# Tuning a nanobody against the adapter protein ClpS

The target is ClpS from *Shinella*, an adapter protein that delivers substrates to the ATP-dependent Clp protease. The binding site spans two helices and their adjoining loops, where a hydrophobic patch lies among charged side chains.

Target sequence: MSNGDTTLTPKTSTKPKLERPKLYKVLLVNDDYTPREFVVLVLKAVFRMAEETSYRVMMTAHKMGTCVVVICARDIAETKAKEATDLAKEAGYPLLFQTEPEE

Starting nanobody (VHH) sequence: QVQLQESGGGLVQPGGSLRLSCAASGFTLSDFLMSWVRQAPGEGREWVSSIIPEDGSIFYAKSVKGRFTIARDNVKNTLYLLMDSLKSDDTAVYYCAKRSRTRYGSSFSWGQGTQVTVSS

Predicted complex (target, then binder):
């Protein structure tokens, strides 16, 4: 019998299937009260976004109503959205970051 | 213990200049997002300027850009706001603020504020 060896074998026919974690979008929601430069500040400080990209995201949200900031695991997305929204709240602004599932 | 102490406010004529200071203790100022925020009587808070620790980027509200300069002195652990060309609309209590990350968000630590009054 040549099938017995000491190496790990593929006999475990049901290896755990690794499912990708469900991803979530973080959305910047436009408002008429938060200064544009403050929005860029938040994008850089919380999301570590490059300055040029931060201006583009801010302008997209201004034009389209929302813009995707990042796509990541649910816990990270919710934490980052909360961090950013709280930063704005402490400064007195209604700026909102929301999470939603990616499709 | 985190402490922030603002100073340098006062009464000044329009067109005048002031330098505000915020002495920080209990933390290294350059490690944190630091901001100036002002509040006029009967009004909400208005963000003025910030400096980001990661790359040193500086941001100004449109209403003060070109007139105000934020700066920090890491040796003295002090944040500054250099205010030029002051207008009556700049009258407010000016606060220094440090952003703290919390487990699930952010909060500011605030100084007691310094009064700036611009009057003709």
């Amino acid at each position: 019998m040549s099938n017995g060896d000491t190496t790990l074998t593929p006999k475990t026919s049901t290896k755990p299937k690794l499912e990708r974690p469900k991803l979530y979008k973080v959305l910047l929601v436009n408002d008429d009260y938060t200064p544009r430069e403050f929005v860029v500040l938040v994008l850089k400080a919380v999301f570590r976004m490059a300055e040029e990209t931060s201006y583009r995201v801010m302008m997209t949200a201004h034009k389209m109503g929302t813009c995707v900031v990042v796509i990541c695991a649910r816990d990270i997305a919710e934490t980052k959205a909360k961090e950013a929204t709280d930063l704005a709240k402490e400064a007195g602004y209604p700026l909102l970051f929301q999470t939603e599932p990616e499709e | 213990q985190v402490q922030l102490q603002e100073s340098g406010g006062g009464l000044v004529q329009p067109g005048g200049s002031l330098r505000l200071s915020c002495a920080a203790s209990g933390f290294t100022l350059s490690d944190f997002l630091m901001s100036w925020v002002r509040q006029a009587p009967g009004e909400g808070r208005e963000w003025v300027s910030s400096i980001i620790p990661e790359d040193g980027s500086i941001f100004y509200a449109k209403s003060v850009k070109g007139r105000f300069t934020i700066a920090r002195d890491n040796v003295k652990n002090t944040l500054y706001l250099l205010m030029d060309s002051l207008k009556s609309d700049d009258t407010a209590v000016y606060y220094c603020a440090k952003r703290s990350r919390t487990r699930y968000g952010s909060s500011f630590s605030w100084g007691q504020g310094t009064q700036v009054t611009v009057s003709s």

Residues are numbered sequentially along each chain, without an antibody numbering scheme. All structures and outcomes are computed rather than measured, with each change judged by how a model rates the predicted interface.

On the target, one helix carries F38, L41 and K44, and the other carries E83, D86, L87 and E90. The starting binder meets the first through CDR1, CDR2 and framework residue W47, and the second mainly through CDR3. Each round alters the baseline, meaning the best design so far.

## Round 1: Position 108

The binder's CDR3 changes from F to S at position 108. Predicted binding is weaker, and the starting design remains the baseline.

The F108 ring rests against target L87, E90 and A91. Serine gives up this packing and hydrogen-bonds to target E90 through its side chain and backbone. Polar groups can bond equally well to water, so the new bonds probably cannot repay the lost nonpolar contact.

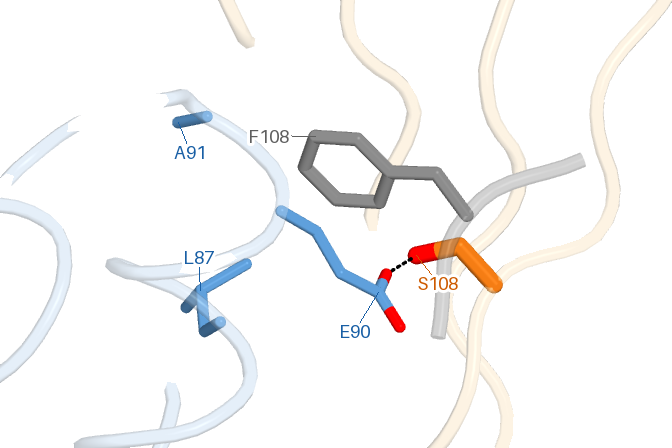
F to S at binder position 108, with the old side chain gray, the new one orange, and target L87, E90 and A91 blue. Dashes in these pictures mark polar contacts in a single prediction; only those that persist from model to model count as bonds in the text.

## Round 2: Positions 33, 57 and 106

The changes are L to I at position 33, S to R at 57 and S to K at 106, one in each CDR. By the model, this variant is far less likely to bind, and it is set aside.

In the baseline, binder L33 touches target L41, binder S57 hydrogen-bonds to target K44, and binder S106 fits against target E83, D86 and L87. Long, charged side chains may not fit where these serines sit. However, the model cannot place the variant reliably, and no single change can be blamed.

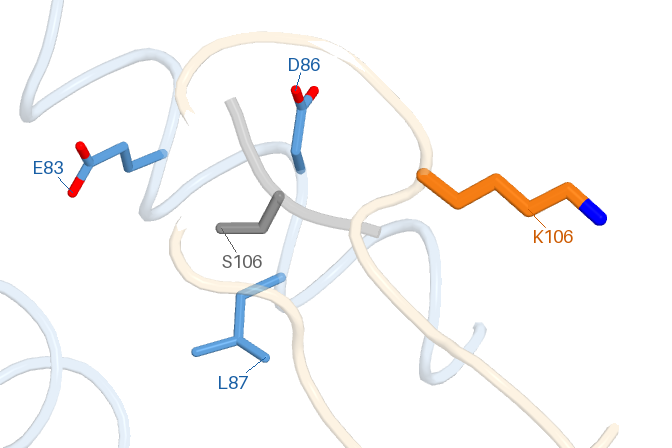
S to K at binder position 106, overlaid on the baseline pose beside target E83, D86 and L87.

## Round 3: Positions 54, 104 and 108

E to P at position 54 in CDR2 accompanies Y to S at 104 and F to R at 108 in CDR3. The combination comes out behind in the prediction and is dropped.

Binder positions 54 and 104 only graze the target, before and after. Arginine at 108 still lies against target E90 but loses L87 and A91, while binder S106 loses its hydrogen bonds. A looser CDR3 fit is a plausible cause.

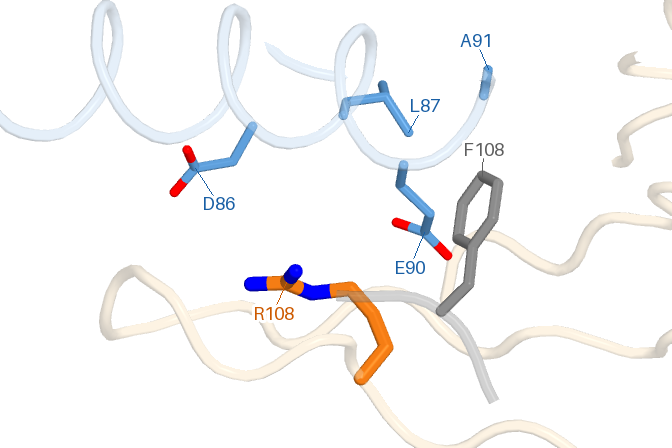
F to R at binder position 108, with target D86, L87, E90 and A91.

## Round 4: Positions 103 and 105

CDR3 receives R to T at position 103 and G to Y at 105. The pair is predicted to impair binding severely, so the baseline stands.

Both positions lie at the fringe of the interface. Binder S106 loses a backbone hydrogen bond to target D86, but packing is gained elsewhere, and the contacts do not explain so large a decline. Glycine may allow a loop shape that tyrosine disfavors.

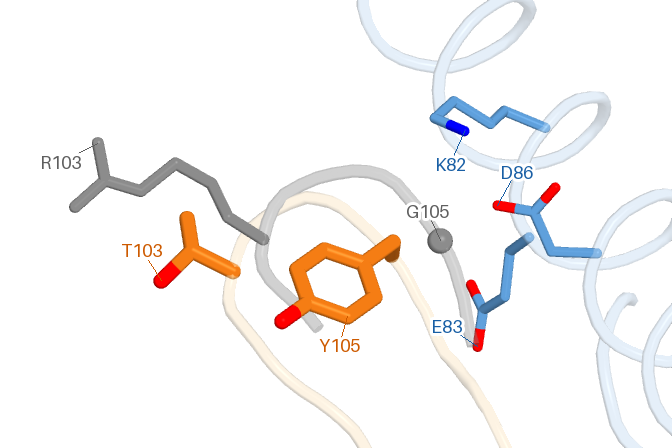
G to Y at binder position 105 and R to T at 103, with target K82, E83 and D86.

## Round 5: Position 33

CDR1 changes from L to F at position 33. The model rates the variant less likely to bind, and leucine stays.

The larger ring keeps contact with target L41 and also reaches A45 and L87. Meanwhile, the salt bridge from binder R99 to target E83 disappears, as does the packing of binder S106 against target D86. The extra bulk may disturb CDR3, illustrating how a local gain can carry a cost elsewhere.

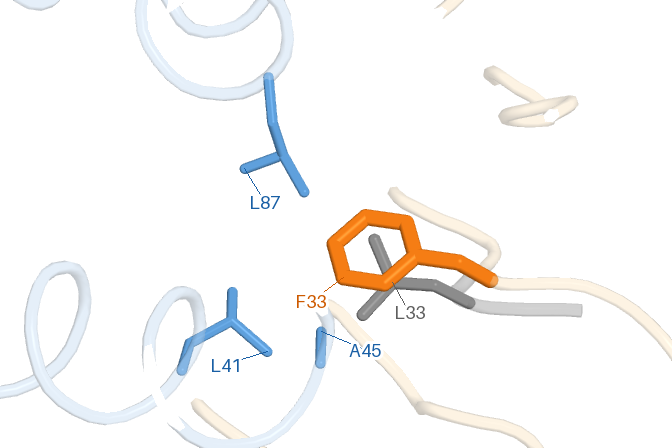
L to F at binder position 33, with target L41, A45 and L87.

## Round 6: Positions 32 and 103

The changes are F to S at position 32 in CDR1 and R to L at 103 in CDR3. Predicted binding is stronger, and both enter the baseline.

Neither new residue makes lasting contact with the target, and of the old pair only R103 even brushes it. Elsewhere, binder R101 gains a salt bridge to target E83, and binder F108 gains a backbone hydrogen bond to target E90. The benefit appears indirect, perhaps through loop positioning, and cannot be assigned to either change alone.

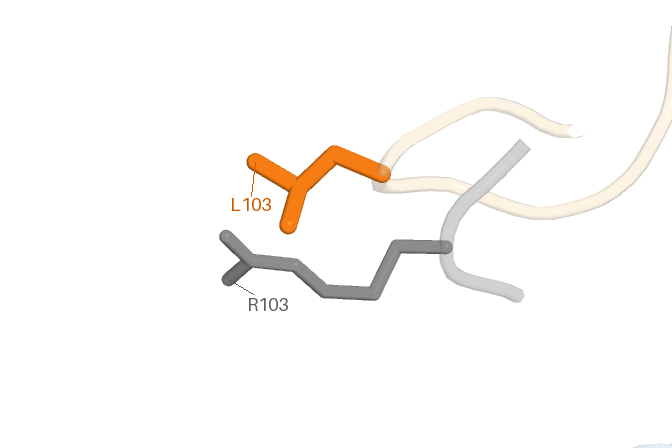
R to L at binder position 103, with no target residue near enough to be drawn.

## Round 7: Positions 50, 99 and 101

S to Y at position 50 in CDR2 joins R to Q at 99 and R to T at 101 in CDR3. This variant falls far behind in the prediction and is discarded.

In the baseline, the binder's small S50 sits against target L41, while its two arginines meet target L87 and E83. The variant has no dependable predicted placement. Tyrosine could crowd the interface, and removing the arginines could spoil the charge match with the acidic helix.

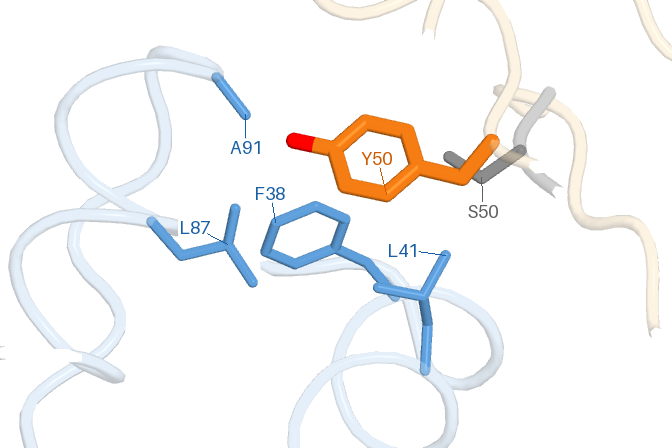
S to Y at binder position 50, with target F38, L41, L87 and A91.

## Round 8: Position 108

CDR3 changes from F to M at position 108. This is predicted to impair binding, so phenylalanine is retained.

Methionine touches target E90 but misses L87 and A91. The backbone hydrogen bond to E90 also goes, along with the salt bridge from binder R101 to target E83. In this setting, a flexible hydrophobic chain seems an incomplete substitute for a broad, flat ring.

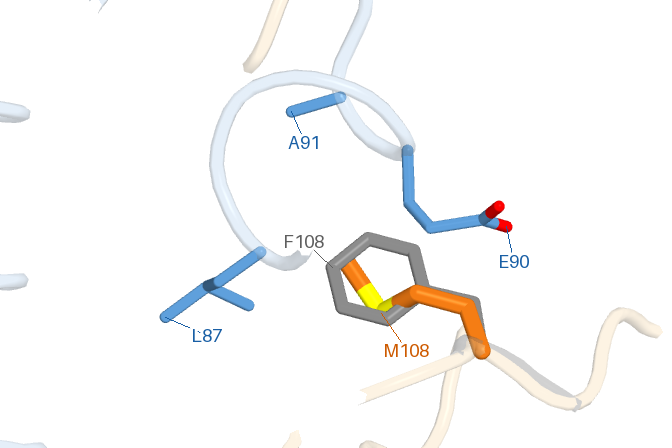
F to M at binder position 108, with target L87, E90 and A91.

## Round 9: Positions 54, 56 and 59

CDR2 receives E to D at position 54, G to D at 56 and F to V at 59. The variant comes out ahead in the prediction and becomes the baseline.

Where binder E54 only skims the surface, D54 forms a salt bridge with target R48. Binder D56 makes no consistent contact. Valine at 59 keeps target L41 but trades V40 and K44 for E37.

Binder L33 and I52 now reach target A45, although binder D55 loses its salt bridge to target K44. The loop may settle more snugly against the helix, but the credit belongs to the three changes as a set.

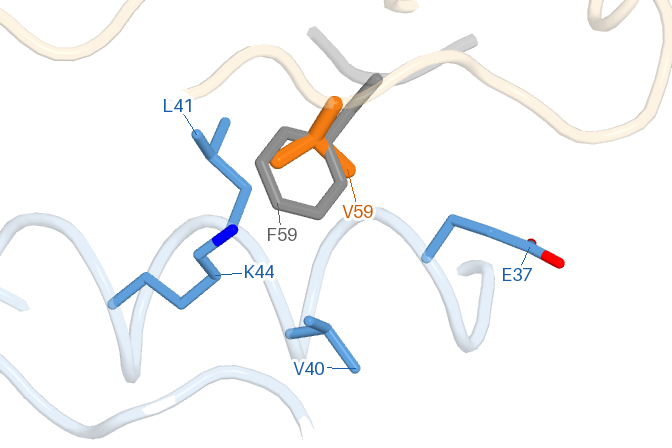
F to V at binder position 59, with target E37, V40, L41 and K44.

## Round 10: Positions 50 and 59

The changes are S to I at position 50 and V to Y at 59, both in CDR2. Predicted binding is much weaker, and neither is kept.

Binder S50 and V59 both lie against target L41. With both enlarged, the model finds no convincing arrangement of the complex. Crowding is a reasonable inference and agrees with round 7, although neither round isolates position 50.

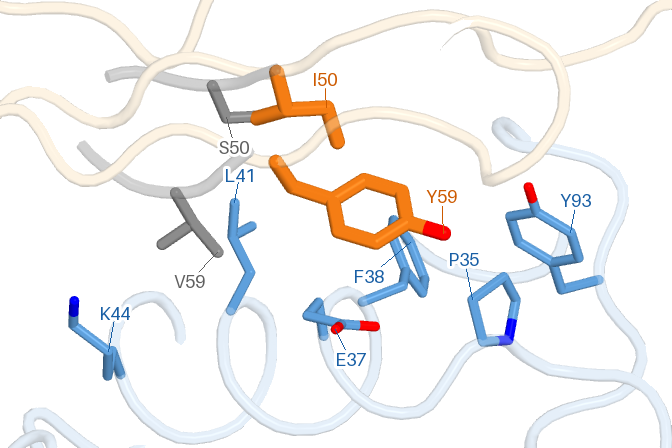
V to Y at binder position 59 and S to I at 50, with target residues including E37, F38, L41 and K44.

## Round 11: Position 99

CDR3 changes from R to W at position 99. By the model, the design is more likely to bind, and tryptophan is carried forward.

Arginine forms a salt bridge with target E83. Tryptophan hydrogen-bonds to that residue instead and spreads across target E83, D86, L87 and E90. Even an acidic helix offers nonpolar surface, here a leucine and the carbon stems of the charged side chains. Covering it apparently outweighs losing both the salt bridge and the hydrogen bonds of binder S106.

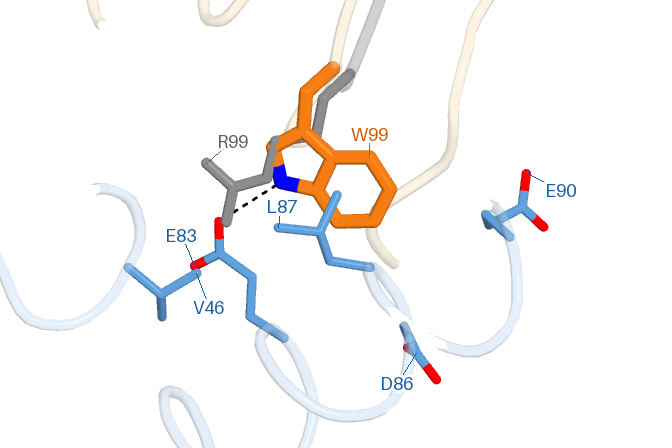
R to W at binder position 99, with target V46, E83, D86, L87 and E90.

## Round 12: Positions 99, 107 and 108

CDR3 receives W to H at position 99, S to R at 107 and F to M at 108. Together they weaken predicted binding, leaving the baseline as it is.

Of tryptophan's partners, histidine retains only target L87, which is the very contact methionine loses at 108. Binder position 107 stays marginal. Binder S106 recovers its hydrogen bonds, but these probably cannot offset the reduced aromatic packing.

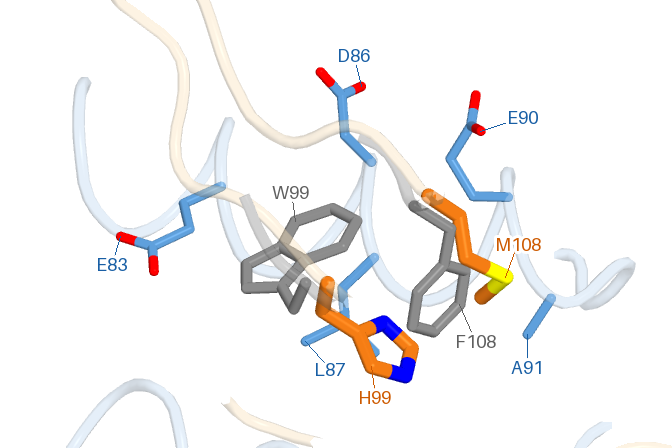
F to M at binder position 108 and W to H at 99, with target E83, D86, L87, E90 and A91.

## Round 13: Position 107

The change is S to K at position 107 in CDR3. Predicted binding is about the same, and serine stays.

Either side chain makes only glancing contact with target E90, and lysine forms no salt bridge. Simply placing a positive charge near an acidic residue seems to add little here.

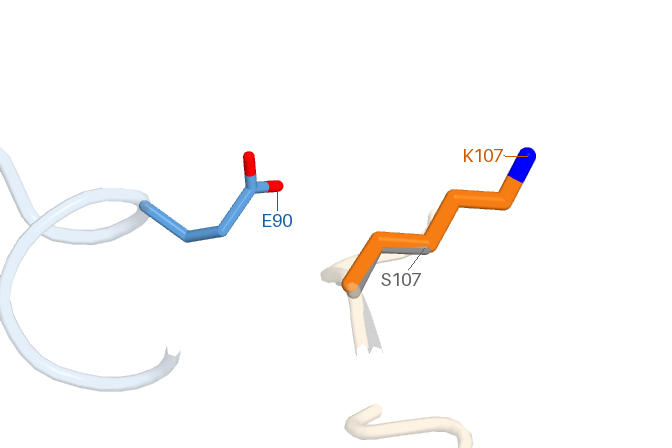
S to K at binder position 107, with target E90.

## Round 14: Position 52

CDR2 changes from I to E at position 52. The model finds binding far less likely, so isoleucine remains.

Isoleucine nestles against target L41, K44 and A45. Glutamate exchanges that packing for a salt bridge to K44. In addition, binder L33 loses target A45 and L87, and binder S57 loses its hydrogen bond. The charge pair is probably poor compensation for bringing a carboxylate to a largely nonpolar patch.

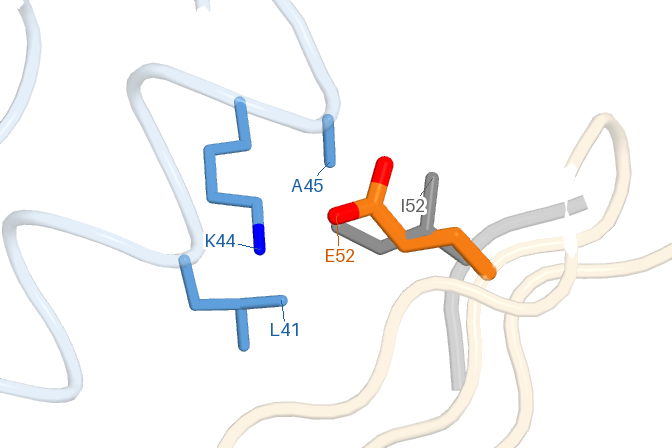
I to E at binder position 52, with target L41, K44 and A45.

## Round 15: Positions 54, 59 and 108

Two CDR2 reversions, D to E at position 54 and V to F at 59, accompany F to M at 108 in CDR3. The variant comes out roughly level in the prediction and is not adopted.

Glutamate preserves the salt bridge to target R48. Binder F59 regains target V40 and K44, and binder D55 again pairs with that lysine. Methionine loses target L87 and A91, as in round 8. Gains and losses may cancel, or binder W99 may make the ring at 108 less important.

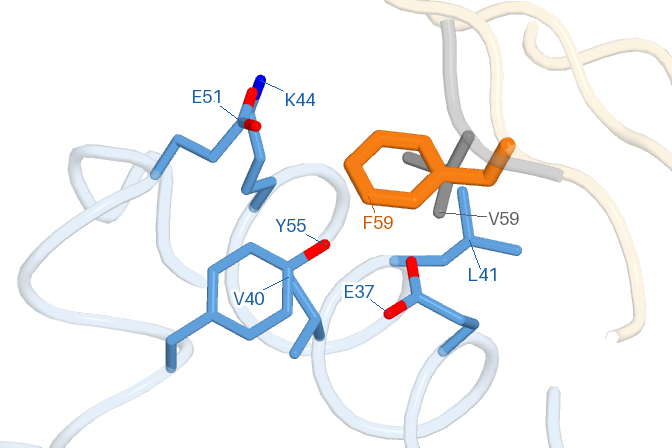
V to F at binder position 59, with target residues including E37, V40, L41 and K44.

## Round 16: Position 107

The change is S to D at position 107 in CDR3. The model rates binding about equally likely, and the baseline is unchanged.

Aspartate loses serine's faint contact with target E90. Binder W99 exchanges target E83 and D86 for V46, while binder R101 gains hydrogen bonds to the backbone of target A45 and V46. These shifts may balance, and position 107 appears to tolerate either charge.

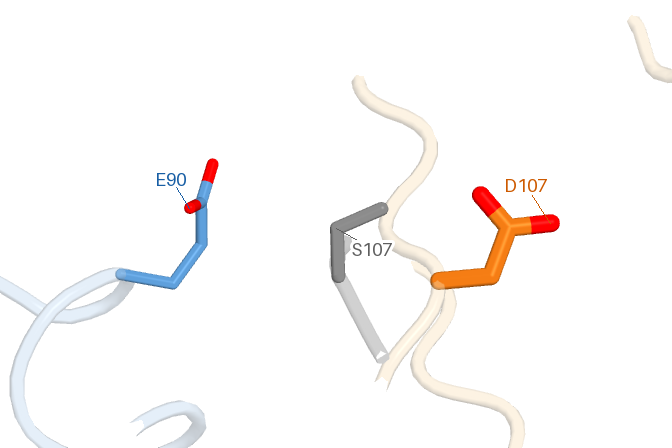
S to D at binder position 107, with target E90.

## What this target wants from a binder

The best design is the one from round 11, whose predicted binding is far stronger than that of the starting nanobody. It carries F to S at position 32, E to D at 54, G to D at 56, F to V at 59, R to W at 99 and R to L at 103. The model is confident in its interface, though real binding is untested.

Final sequence: QVQLQESGGGLVQPGGSLRLSCAASGFTLSDSLMSWVRQAPGEGREWVSSIIPDDDSIVYAKSVKGRFTIARDNVKNTLYLLMDSLKSDDTAVYYCAKWSRTLYGSSFSWGQGTQVTVSS

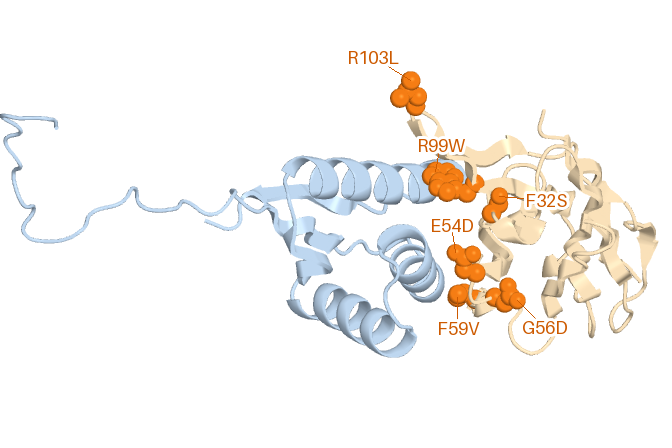
The final complex, with the target pale blue, the binder pale orange and side chains that differ from the start as orange spheres.

Around target L41, the predictions favor closely fitted, mostly nonpolar packing: leucine at binder position 33, isoleucine at 52, a small residue at 50, and valine or, in some combinations, phenylalanine at 59. The binder's framework also contributes, with W47 against target F38 and Y93, and R45 bonded to the backbone of target E90, although neither is varied here.

Around target L87, they favor broad aromatic side chains, with tryptophan at binder position 99 and usually phenylalanine at 108. Polar partners complete the modelled interface: an acidic residue at 54 for target R48, serine at 57 for target K44, and arginine at 101 for target E83.

The predictions argue against trading packing for a polar contact at binder positions 52 or 108, and against phenylalanine at 33. Less certainly, because the evidence comes from combined changes, they also discourage bulky residues at 50, 105 and 106.